The target is a cystatin domain-containing protein from Poeciliinae.

Target sequence: MYILLFFLFYYFFYLNGWTEKRPESKDVQKAAQYAVEMFNKKAKNKVFFKLISITSAKSKVTNRINFKIIAILRSTICPKMKTIDLRNCILGKEQLKCQFVVTLDPGNSKYYLKSKKCHKVAKKG

Starting antibody Fv, with heavy (HC) and light (LC) chains each numbered sequentially: VH: QVQLVQSGAEVKKPGASVKVSCKAFGYTFDDLAVHWVRQAPGQGLEWVGWIYPLGGYTNYAQKFQGRVTMTRDTSISTAYMELSRLRSDDTAVYYCARHRGFSPGLGIWGQGTMVTVSS VL: DIQMTQSPSSVSASVGDRVTIACRASESIGNDLNWYQQRPGKAPQLLIYAGKKASSGVPSRFSGSGSGTDFTLTINSLQPEDFATYYCQQSKSSPSTFGGGTKLEIK

Predicted complex (target, then binder):
Amino acid sequence: MYILLFFLFYYFFYLNGWTEKRPESKDVQKAAQYAVEMFNKKAKNKVFFKLISITSAKSKVTNRINFKIIAILRSTICPKMKTIDLRNCILGKEQLKCQFVVTLDPGNSKYYLKSKKCHKVAKKG
Amino acid sequence: QVQLVQSGAEVKKPGASVKVSCKAFGYTFDDLAVHWVRQAPGQGLEWVGWIYPLGGYTNYAQKFQGRVTMTRDTSISTAYMELSRLRSDDTAVYYCARHRGFSPGLGIWGQGTMVTVSS
Amino acid sequence: DIQMTQSPSSVSASVGDRVTIACRASESIGNDLNWYQQRPGKAPQLLIYAGKKASSGVPSRFSGSGSGTDFTLTINSLQPEDFATYYCQQSKSSPSTFGGGTKLEIK
């Protein structure tokens, strides 16, 4: 029993400290919201995209808190040049599956979007 | 407005532990790190570590690793720092501090808690 | 650990003078440098963050400059209330570290 627990514990640490996180947890939600905000600022898209769902999330703590998030984004019909309130935007046709790596630096109270990898996914119907 | 109020002064003997509390007033407790910084009498500032209340993540200066534990109770907006195996050179004012929103730097400080360690 | 060397350790100056305080990091910290004022018997107060940005409510006579390893806090036209100790802090790397402080005495 102790030898098996030792190997399971060692195996966990050897996986480099990433811990599964519930998508609905508040820290994951905040990181995802930041990632989508940065996606909208940097993307060449003419309309805003909204966060639809988070399919998986992981975190890793060093001197910073790192999040790896898989999310579904969907376009809106709201043009970036004219939109003042994203909350009321009607959803559009395009859907993306994105992997975001977000770093929270609590020492400086800053978020960073370390990477984004998005591809179009098919909608049903 | 955000305000940090700390527990009162403590006098401890060497080898004991102390737990200092830091209660936040205002809306931003759980999404901003709470830092702990100490200042020995007549000395400068020394960073002890931070706790990020949302998720309970911590980061400690190596010199305190193994002796310090930072915790929080989000239901009462309170952070704690516990320092164990106290020695005389742990005598200091212990401050909690946090950021003013999502800006760098520690813009909001508690009043400090004097911890005196003497025989 | 990143050492922060602060100079001078003390300075005596008159109301109306310009004072500069230097802070040097042992390795590059980008702009992750903060300045604090601490009056006797009080908690520190943030003056400058991110090397040069003034905290809310800080008088315009306080300015920060520099990046990388060399940083300066400048106080133009000293006022009597500026009598305090000043600390720099790097927040780039854990552990965060402070300079040794500069005690400003107003003559």
């Amino acid at each position: 029993m102790y030898i098996l627990l030792f190997f399971l514990f060692y195996y966990f640490f050897y996986l480099n400290g990433w811990t599964e996180k519930r998508p609905e947890s508040k820290d994951v939600q905040k990181a995802a919201q930041y990632a989508v905000e940065m996606f909208n600022k940097k993307a060449k898209n003419k309309v805003f995209f909204k966060l639809i769902s988070i399919t998986s999330a992981k975190s890793k703590v060093t001197n910073r808190i790192n999040f790896k998030i898989i999310a579904i984004l969907r376009s809106t019909i709201c043009p970036k040049m004219k939109t003042i309130d994203l909350r009321n935007c009607i959803l559009g046709k395009e859907q993306l599956k994105c992997q975001f790596v977000v770093t929270l630096d609590p020492g400086n109270s800053k978020y960073y979007l370390k990477s984004k990898k998005c591809h179009k996914v098919a909608k049903k119907g | 407005q955000v305000q940090l109020v700390q527990s009162g002064a403590e006098v401890k003997k060497p080898g004991a532990s102390v737990k200092v509390s830091c209660k936040a007033f205002g809306y931003t407790f759980d999404d901003l790190a709470v830092h702990w910084v100490r200042q020995a009498p007549g000395q400068g500032l020394e960073w002890v570590g931070w706790i990020y209340p949302l998720g309970g993540y911590t980061n400690y200066a190596q010199k305190f690793q193994g002796r310090v534990t930072m915790t929080r109770d989000t239901s009462i907006s309170t952070a704690y720092m516990e320092l164990s195996r106290l020695r005389s050179d742990d005598t200091a004012v212990y401050y909690c501090a946090r950021h003013r929103g999502f800006s760098p730097g520690l813009g909001i400080w508690g009043q400090g808690t004097m911890v005196t360690v003497s025989s | 650990d990143i050492q922060m060397t602060q100079s001078p350790s003390s300075v005596s100056a008159s109301v109306g003078d310009r004072v500069t305080i230097a802070c040097r990091a042992s390795e590059s910290i980008g702009n992750d440098l903060n300045w604090y004022q601490q009056r006797p018997g009080k908690a520190p107060q943030l003056l400058i963050y991110a090397g040069k940005k003034a905290s809310s409510g800080v008088p315009s006579r306080f300015s920060g400059s520099g990046s990388g390893t060399d940083f300066t806090l400048t106080i133009n036209s000293l006022q009597p209330e500026d009598f305090a100790t000043y600390y720099c802090q790097q927040s780039k790397s854990s552990p965060s570290t402070f300079g040794g402080g500069t005690k400003l005495e107003i003559k």

All structures and binding changes here are computational predictions, and none has been confirmed by measurement.

## Step 1: HC 50

Following HC Trp50→Val, predicted binding is greatly reduced relative to the starting design, our first reference. The tryptophan, in CDR-H2, rests against target Ile65 and Pro106. Valine is also hydrophobic but probably too short to cover that surface, and the variant has no reliable binding pose. Trp50 stays.

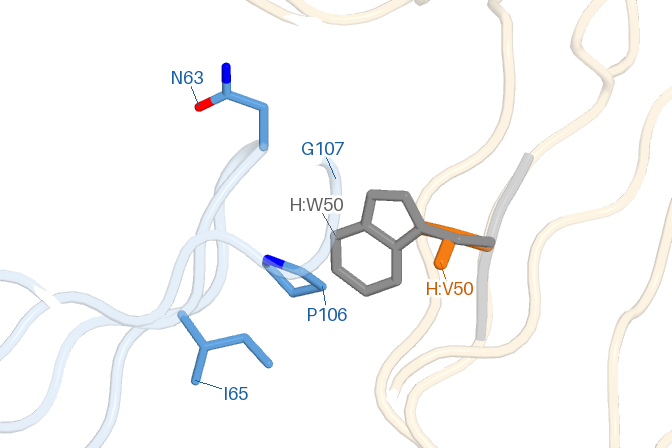
HC Trp50→Val overlaid on the reference pose, with the old side chain gray, the new one orange, and target Asn63, Ile65, Pro106 and Gly107 blue. Here and below, any dashes link polar atoms that lie close in one sampled model; the text goes by what most predictions agree on, which may be fewer bonds.

## Step 2: HC 31, 52 and 102

Here's the takeaway for HC Asp31→Glu/Tyr52→Ile/Phe102→Tyr: predicted binding deteriorates. In CDR-H1, Glu31 keeps the salt bridge to target Lys30 but no longer packs against it. In CDR-H2, Ile52 holds target Ile65 and trades Leu104 for Pro106, while Tyr102 in CDR-H3 settles against target Ser109.

Three unchanged HC residues also lose contacts: Asp30 its salt bridge to target Lys26, Gly101 its backbone hydrogen bond to target Ser109, and Pro104 its packing with target Lys110. These losses may explain the decline, though no one substitution can be blamed. The reference stands.

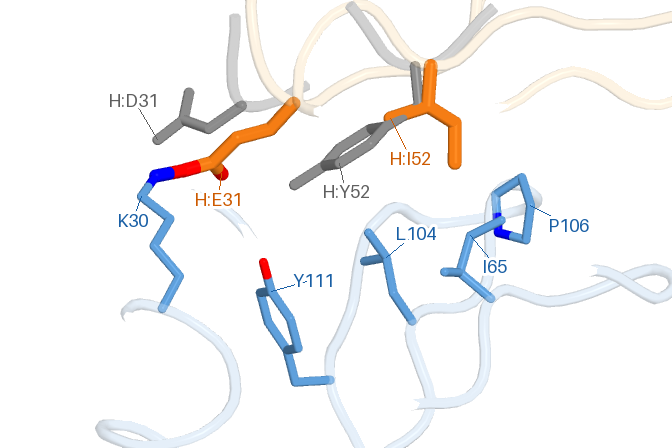
HC Tyr52→Ile/Asp31→Glu with target Lys30, Ile65, Leu104 and Pro106.

## Step 3: HC 30 and 52

For the HC Asp30→Gly/Tyr52→Trp variant, the computed strength of binding shrinks. Glycine has no charged side chain, so the salt bridge to target Lys26 disappears. Trp52 retains target Ile65 and Leu104 and adds Asp27, but CDR-H3 loses its hydrogen bonds to target Pro106 and Ser109 and its contact with Lys110. The larger ring may fit locally while unsettling another loop. Neither substitution is kept.

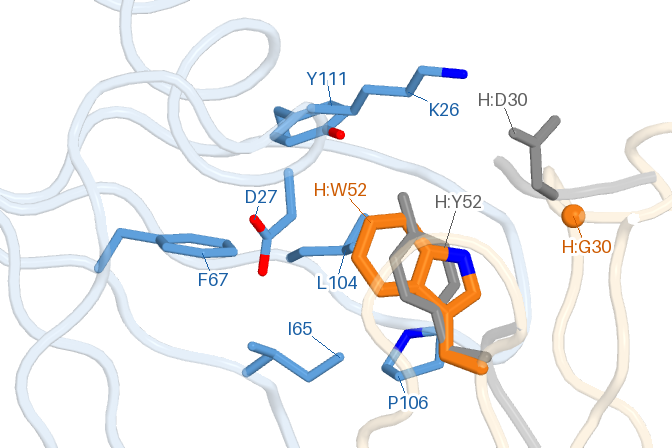
HC Tyr52→Trp/Asp30→Gly with target Lys26, Asp27, Ile65 and Leu104.

## Step 4: HC 50

With HC Trp50→Pro, modelled binding comes out far weaker than for the reference, which stays in place. Again no dependable pose emerges. Proline constrains the backbone, but since valine fares similarly, the simpler inference is that target Ile65 and Pro106 need the broad indole ring.

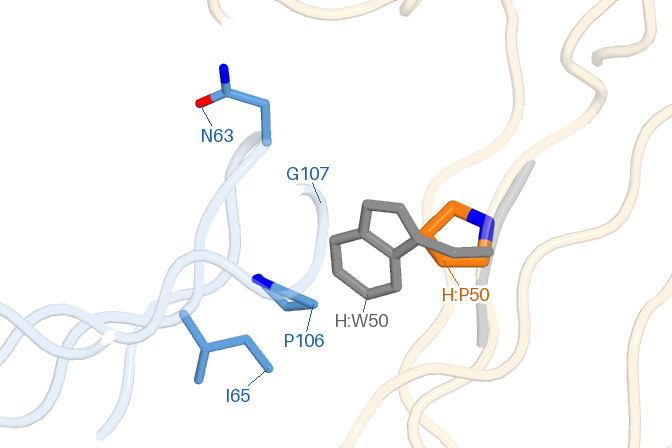
HC Trp50→Pro overlaid on the reference pose, beside target Asn63, Ile65, Pro106 and Gly107.

## Step 5: HC 52, 57 and 101

What HC Tyr52→Ile/Tyr57→Phe/Gly101→Pro does is sharply reduce predicted binding. Ile52 again exchanges target Leu104 for Pro106. In CDR-H2, Phe57 lies against target Asp27, Ser59, Val61, Ile65 and Phe67, but lacks the hydroxyl and loses tyrosine's hydrogen bonds to Lys21 and Asp27.

Pro101, which is rigid and has no backbone NH, gives up the hydrogen bond to target Ser109. The pose shifts, separating HC Asp30 from target Lys26 and HC His99 from target Asn108 and Ser109. The variant is set aside.

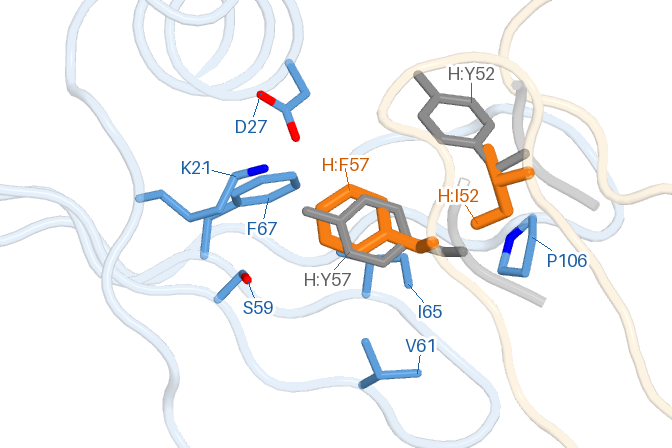
HC Tyr57→Phe/Tyr52→Ile with target Lys21, Asp27, Val61, Ile65, Phe67 and Pro106.

## Step 6: HC 50 and LC 92

Summary for HC Trp50→Val/LC Lys92→Tyr: a predicted setback. The antibody adopts a different pose, in which Val50 only grazes target Ile77. LC position 92, in CDR-L3, leaves the vicinity of target Asn63 and Arg64 to pack against target Leu91 and form a backbone hydrogen bond with it. These contacts do not restore what Trp50 provides, and the reference is unchanged.

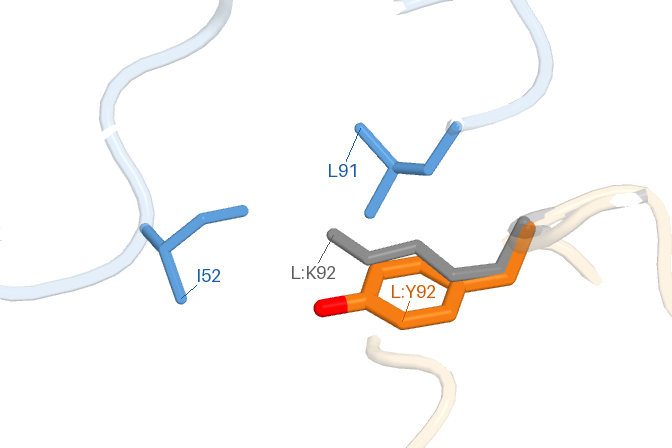
LC Lys92→Tyr near target Ile52 and Leu91, with the reference overlaid on the new pose.

## Step 7: HC 31 and 55

Following HC Asp31→Leu/Gly55→Asn, predicted binding is essentially unaltered. Leu31 replaces the salt bridge to target Lys30 with packing against Lys26, and Asn55 only brushes target Ile65.

Elsewhere, HC Phe102 gains target Lys30 and Tyr111, and HC Trp50 trades target Ile65 for Gly107. HC Leu54 loses target Lys30, and HC Tyr57 its hydrogen bond to target Lys21. Gains and losses appear to cancel, suggesting that this salt bridge is replaceable. The reference stays.

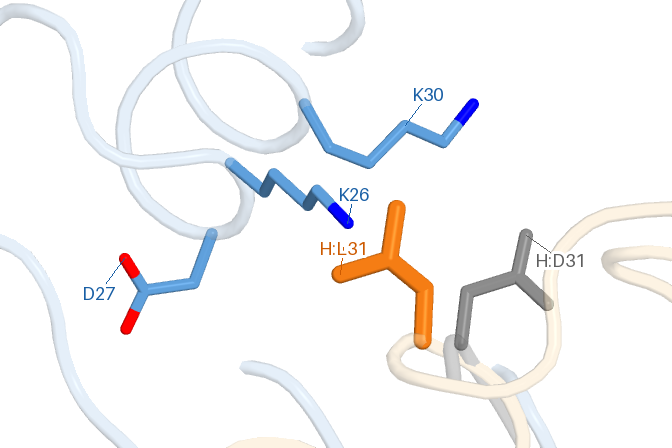
HC Asp31→Leu with target Lys26, Asp27 and Lys30.

## Step 8: HC 35

Here's the takeaway for HC His35→Trp: predicted binding improves, and the variant becomes the reference. His35, in CDR-H1, touches target Gly107, whereas Trp35 has no consistent target contact in this model.

The gains appear at its HC neighbours. The Asp31 backbone hydrogen-bonds to target Ser109, Ala33 forms a backbone-to-backbone hydrogen bond with target Pro106, and Trp50 reaches target Val61. Meanwhile, HC Asp30 loses its salt bridge and HC His99 its contacts with target Pro106 and Asn108. Because the substitution comes alone, the benefit belongs to it, perhaps because the bulkier ring repositions the surrounding loops.

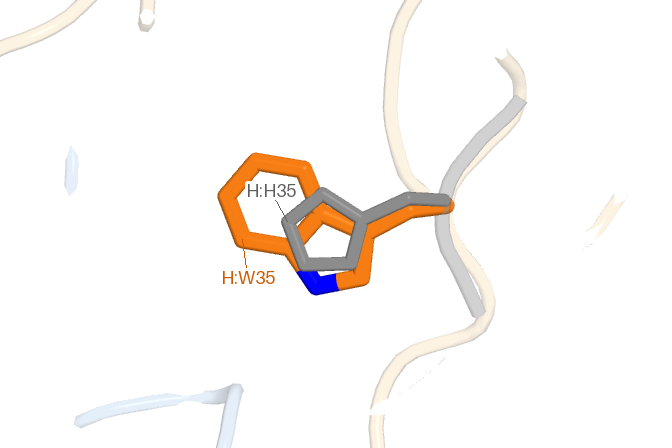
HC His35→Trp, with the earlier binder overlaid on the new pose and no target residue near enough to draw.

## Step 9: HC 55 and 57, LC 51

For the HC Gly55→Asn/HC Tyr57→Phe/LC Gly51→Asn variant, the predicted strength of binding shrinks greatly, and no trustworthy pose is found. Neither glycine has much target contact in the reference, whereas Tyr57 hydrogen-bonds to target Lys21 and Asp27. The missing hydroxyl is a plausible cause, as in step 5, although replacing glycines can also strain loops. Nothing is carried forward.

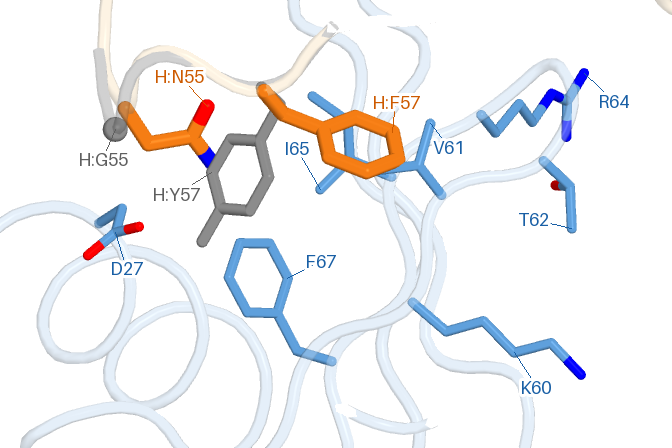
HC Tyr57→Phe/Gly55→Asn overlaid on the reference pose, near target Asp27, Val61, Ile65 and Phe67.

## Step 10: HC 99 and LC 31

With HC His99→Asn/LC Asn31→Asp, computed binding comes out stronger than for the reference, and both substitutions are kept. In CDR-H3, Asn99 contacts target Asn108 as well as Gly107, so a compact amide may suit this polar loop better than a ring.

LC position 31, in CDR-L1, has no stable target contact before or after, though its new negative charge could complement the lysine-rich target. The improvement comes despite HC Ala33 losing its hydrogen bond to target Pro106 and HC Tyr52 losing target Pro106 and Ser109, so the contacts explain it only partly.

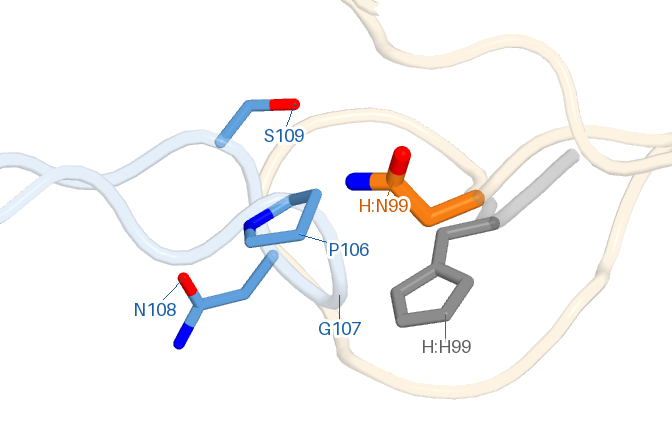
HC His99→Asn with target Pro106, Gly107, Asn108 and Ser109.

## Step 11: HC 99 and LC 93

What HC Asn99→Thr/LC Ser93→Trp does, basically, is reduce expected binding. Thr99 loses target Asn108 and only skims Gly107, probably because its short, branched side chain lacks the amide's reach. LC Ser93 lightly touches target Asn63, and the much larger tryptophan finds no lasting partner. Either substitution could contribute, and both are dropped.

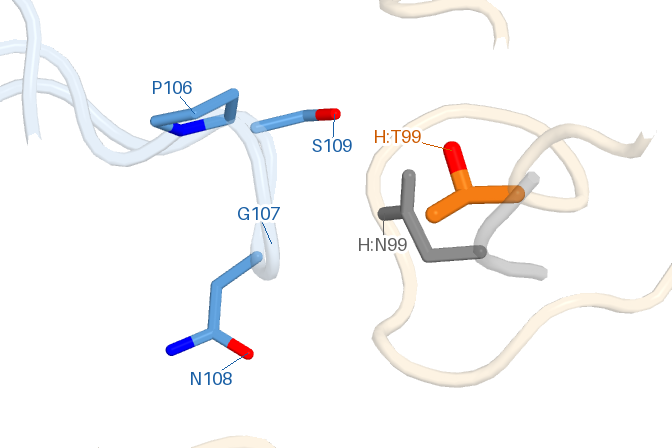
HC Asn99→Thr with target Pro106, Gly107, Asn108 and Ser109.

## Step 12: HC 52 and 103, LC 92

Summary for HC Tyr52→Leu/HC Ser103→Thr/LC Lys92→Arg: a large predicted setback. Like isoleucine, Leu52 keeps target Ile65 but swaps Leu104 for Pro106. Thr103 remains marginal beside target Gly107, and Arg92 preserves the backbone hydrogen bond to target Asn63. Losing the aromatic ring at HC 52 is the likeliest cause, although it is not tested alone. The reference stands.

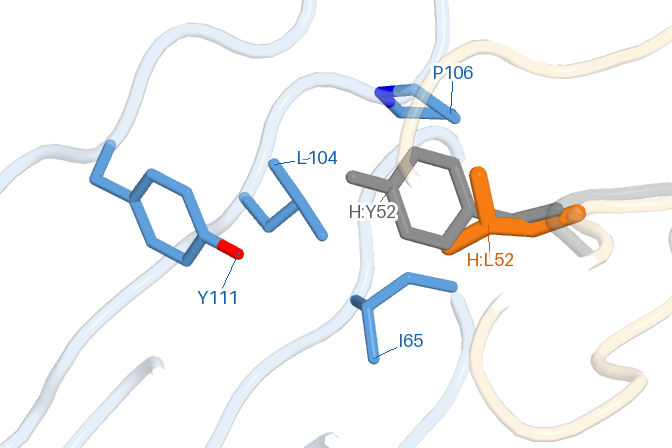
HC Tyr52→Leu with target Ile65, Leu104, Pro106 and Tyr111.

## Step 13: HC 32, LC 51 and 92

Following HC Leu32→Asn/LC Gly51→Ala/LC Lys92→Arg, predicted binding is enhanced, and all three substitutions enter the reference. Where leucine scarcely reaches target Ser109, Asn32 hydrogen-bonds to it, and HC Asn99 now does too. Amides can both donate and accept hydrogen bonds, making them good partners for serine.

Ala51, in CDR-L2, makes no regular target contact, and Arg92 keeps the backbone bond to target Asn63. The bonds around Ser109 are the most visible explanation, but the LC substitutions may contribute.

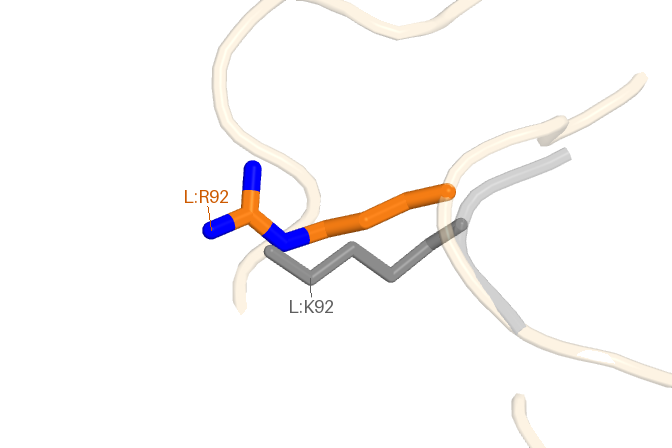
LC Lys92→Arg, with no target residue near enough to draw.

## Step 14: HC 57 and LC 92

Here's the takeaway for HC Tyr57→Leu/LC Arg92→Asn: modelled binding deteriorates severely. Leu57 still meets the hydrophobic target residues Val61, Ile65 and Phe67, but loses the hydrogen bonds to Lys21 and Asp27 and the packing with Asp27 and Ser59. Asn92 retains the backbone bond to target Asn63, which points to HC 57 as the probable cause. New contacts from HC Tyr52 to target Pro106 and HC Leu54 to target Lys30 do not compensate, and the variant is discarded.

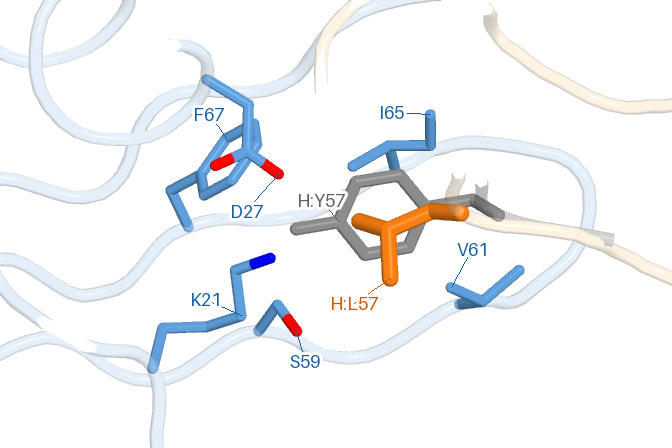
HC Tyr57→Leu with target Lys21, Asp27, Ser59, Val61, Ile65 and Phe67.

## Step 15: HC 31 and LC 94

For the HC Asp31→Asn/LC Ser94→Thr variant, the predicted strength of binding persists at about the same level. Asn31 replaces the salt bridge to target Lys30 with a hydrogen bond and keeps its backbone bond to target Ser109. Thr94, in CDR-L3, loosens contact with target Asn63, while HC Leu54 gains target Lys30. As in step 7, the charge at HC 31 seems dispensable. The reference is retained.

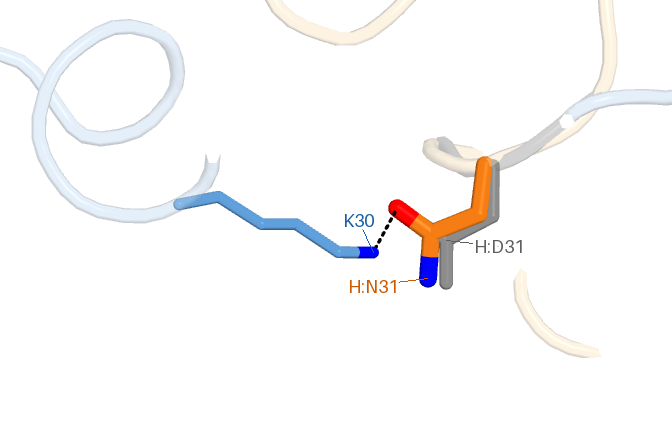
HC Asp31→Asn with target Lys30.

## Step 16: HC 31 and 33, LC 92

With HC Asp31→Gln/HC Ala33→Met/LC Arg92→Leu, predicted binding comes out weaker than for the reference. Gln31 hydrogen-bonds to target Lys30 but loses the backbone bond to Ser109. Met33 keeps target Pro106 and engages Ser109 through both packing and its backbone, while HC Asn32 loses its bond to that serine. Leu92 loses the backbone bond to target Asn63.

New hydrogen bonds from HC Tyr52 to target Tyr111 and from HC Asn99 to the target Asn108 backbone are not enough. Methionine may crowd the arrangement around Ser109, but the three effects cannot be separated. None is kept.

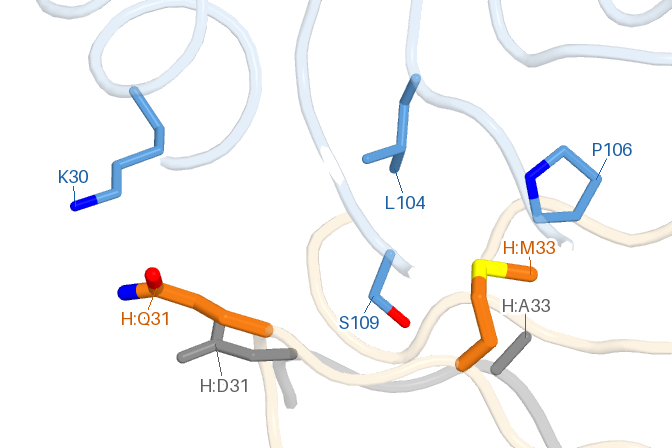
HC Ala33→Met/Asp31→Gln with target Lys30, Leu104, Pro106 and Ser109.

## The final design and what the target favors

The best design is the reference from step 13, predicted to bind far better than the start, with a confidently modelled interface. It carries HC Leu32→Asn/His35→Trp/His99→Asn and LC Asn31→Asp/Gly51→Ala/Lys92→Arg.

Final sequence: VH: QVQLVQSGAEVKKPGASVKVSCKAFGYTFDDNAVWWVRQAPGQGLEWVGWIYPLGGYTNYAQKFQGRVTMTRDTSISTAYMELSRLRSDDTAVYYCARNRGFSPGLGIWGQGTMVTVSS VL: DIQMTQSPSSVSASVGDRVTIACRASESIGDDLNWYQQRPGKAPQLLIYAAKKASSGVPSRFSGSGSGTDFTLTINSLQPEDFATYYCQQSRSSPSTFGGGTKLEIK

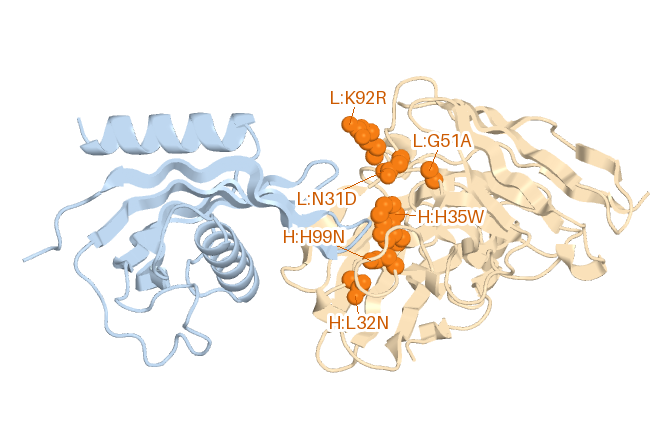
The final complex, with the target pale blue, the binder pale orange, and side chains that differ from the start as orange spheres.

The predictions favor an aromatic CDR-H2 centred on target Ile65. HC Trp50 also covers target Val61 and Pro106, HC Tyr52 reaches target Leu104, and HC Tyr57 combines broad packing with hydrogen bonds to target Lys21 and Asp27. Only Trp50 is tested alone, but every variant that replaces any of the three fares worse.

Along the target's Pro106 to Ser109 stretch, they favor compact amides at HC 32 and 99, a small alanine at HC 33, and tryptophan at HC 35, which hydrogen-bonds to the Pro106 backbone in the final model. HC 31 is more permissive, tolerating leucine or asparagine in the combinations tried. LC 92 holds target Asn63 through its backbone with lysine, arginine or asparagine.

The predictions argue most strongly against shrinking HC Trp50, putting aliphatic side chains at HC 52 or 57, or removing the Tyr57 hydroxyl. More tentatively, they disfavor bulk at HC 33, threonine at HC 99 and proline at HC 101.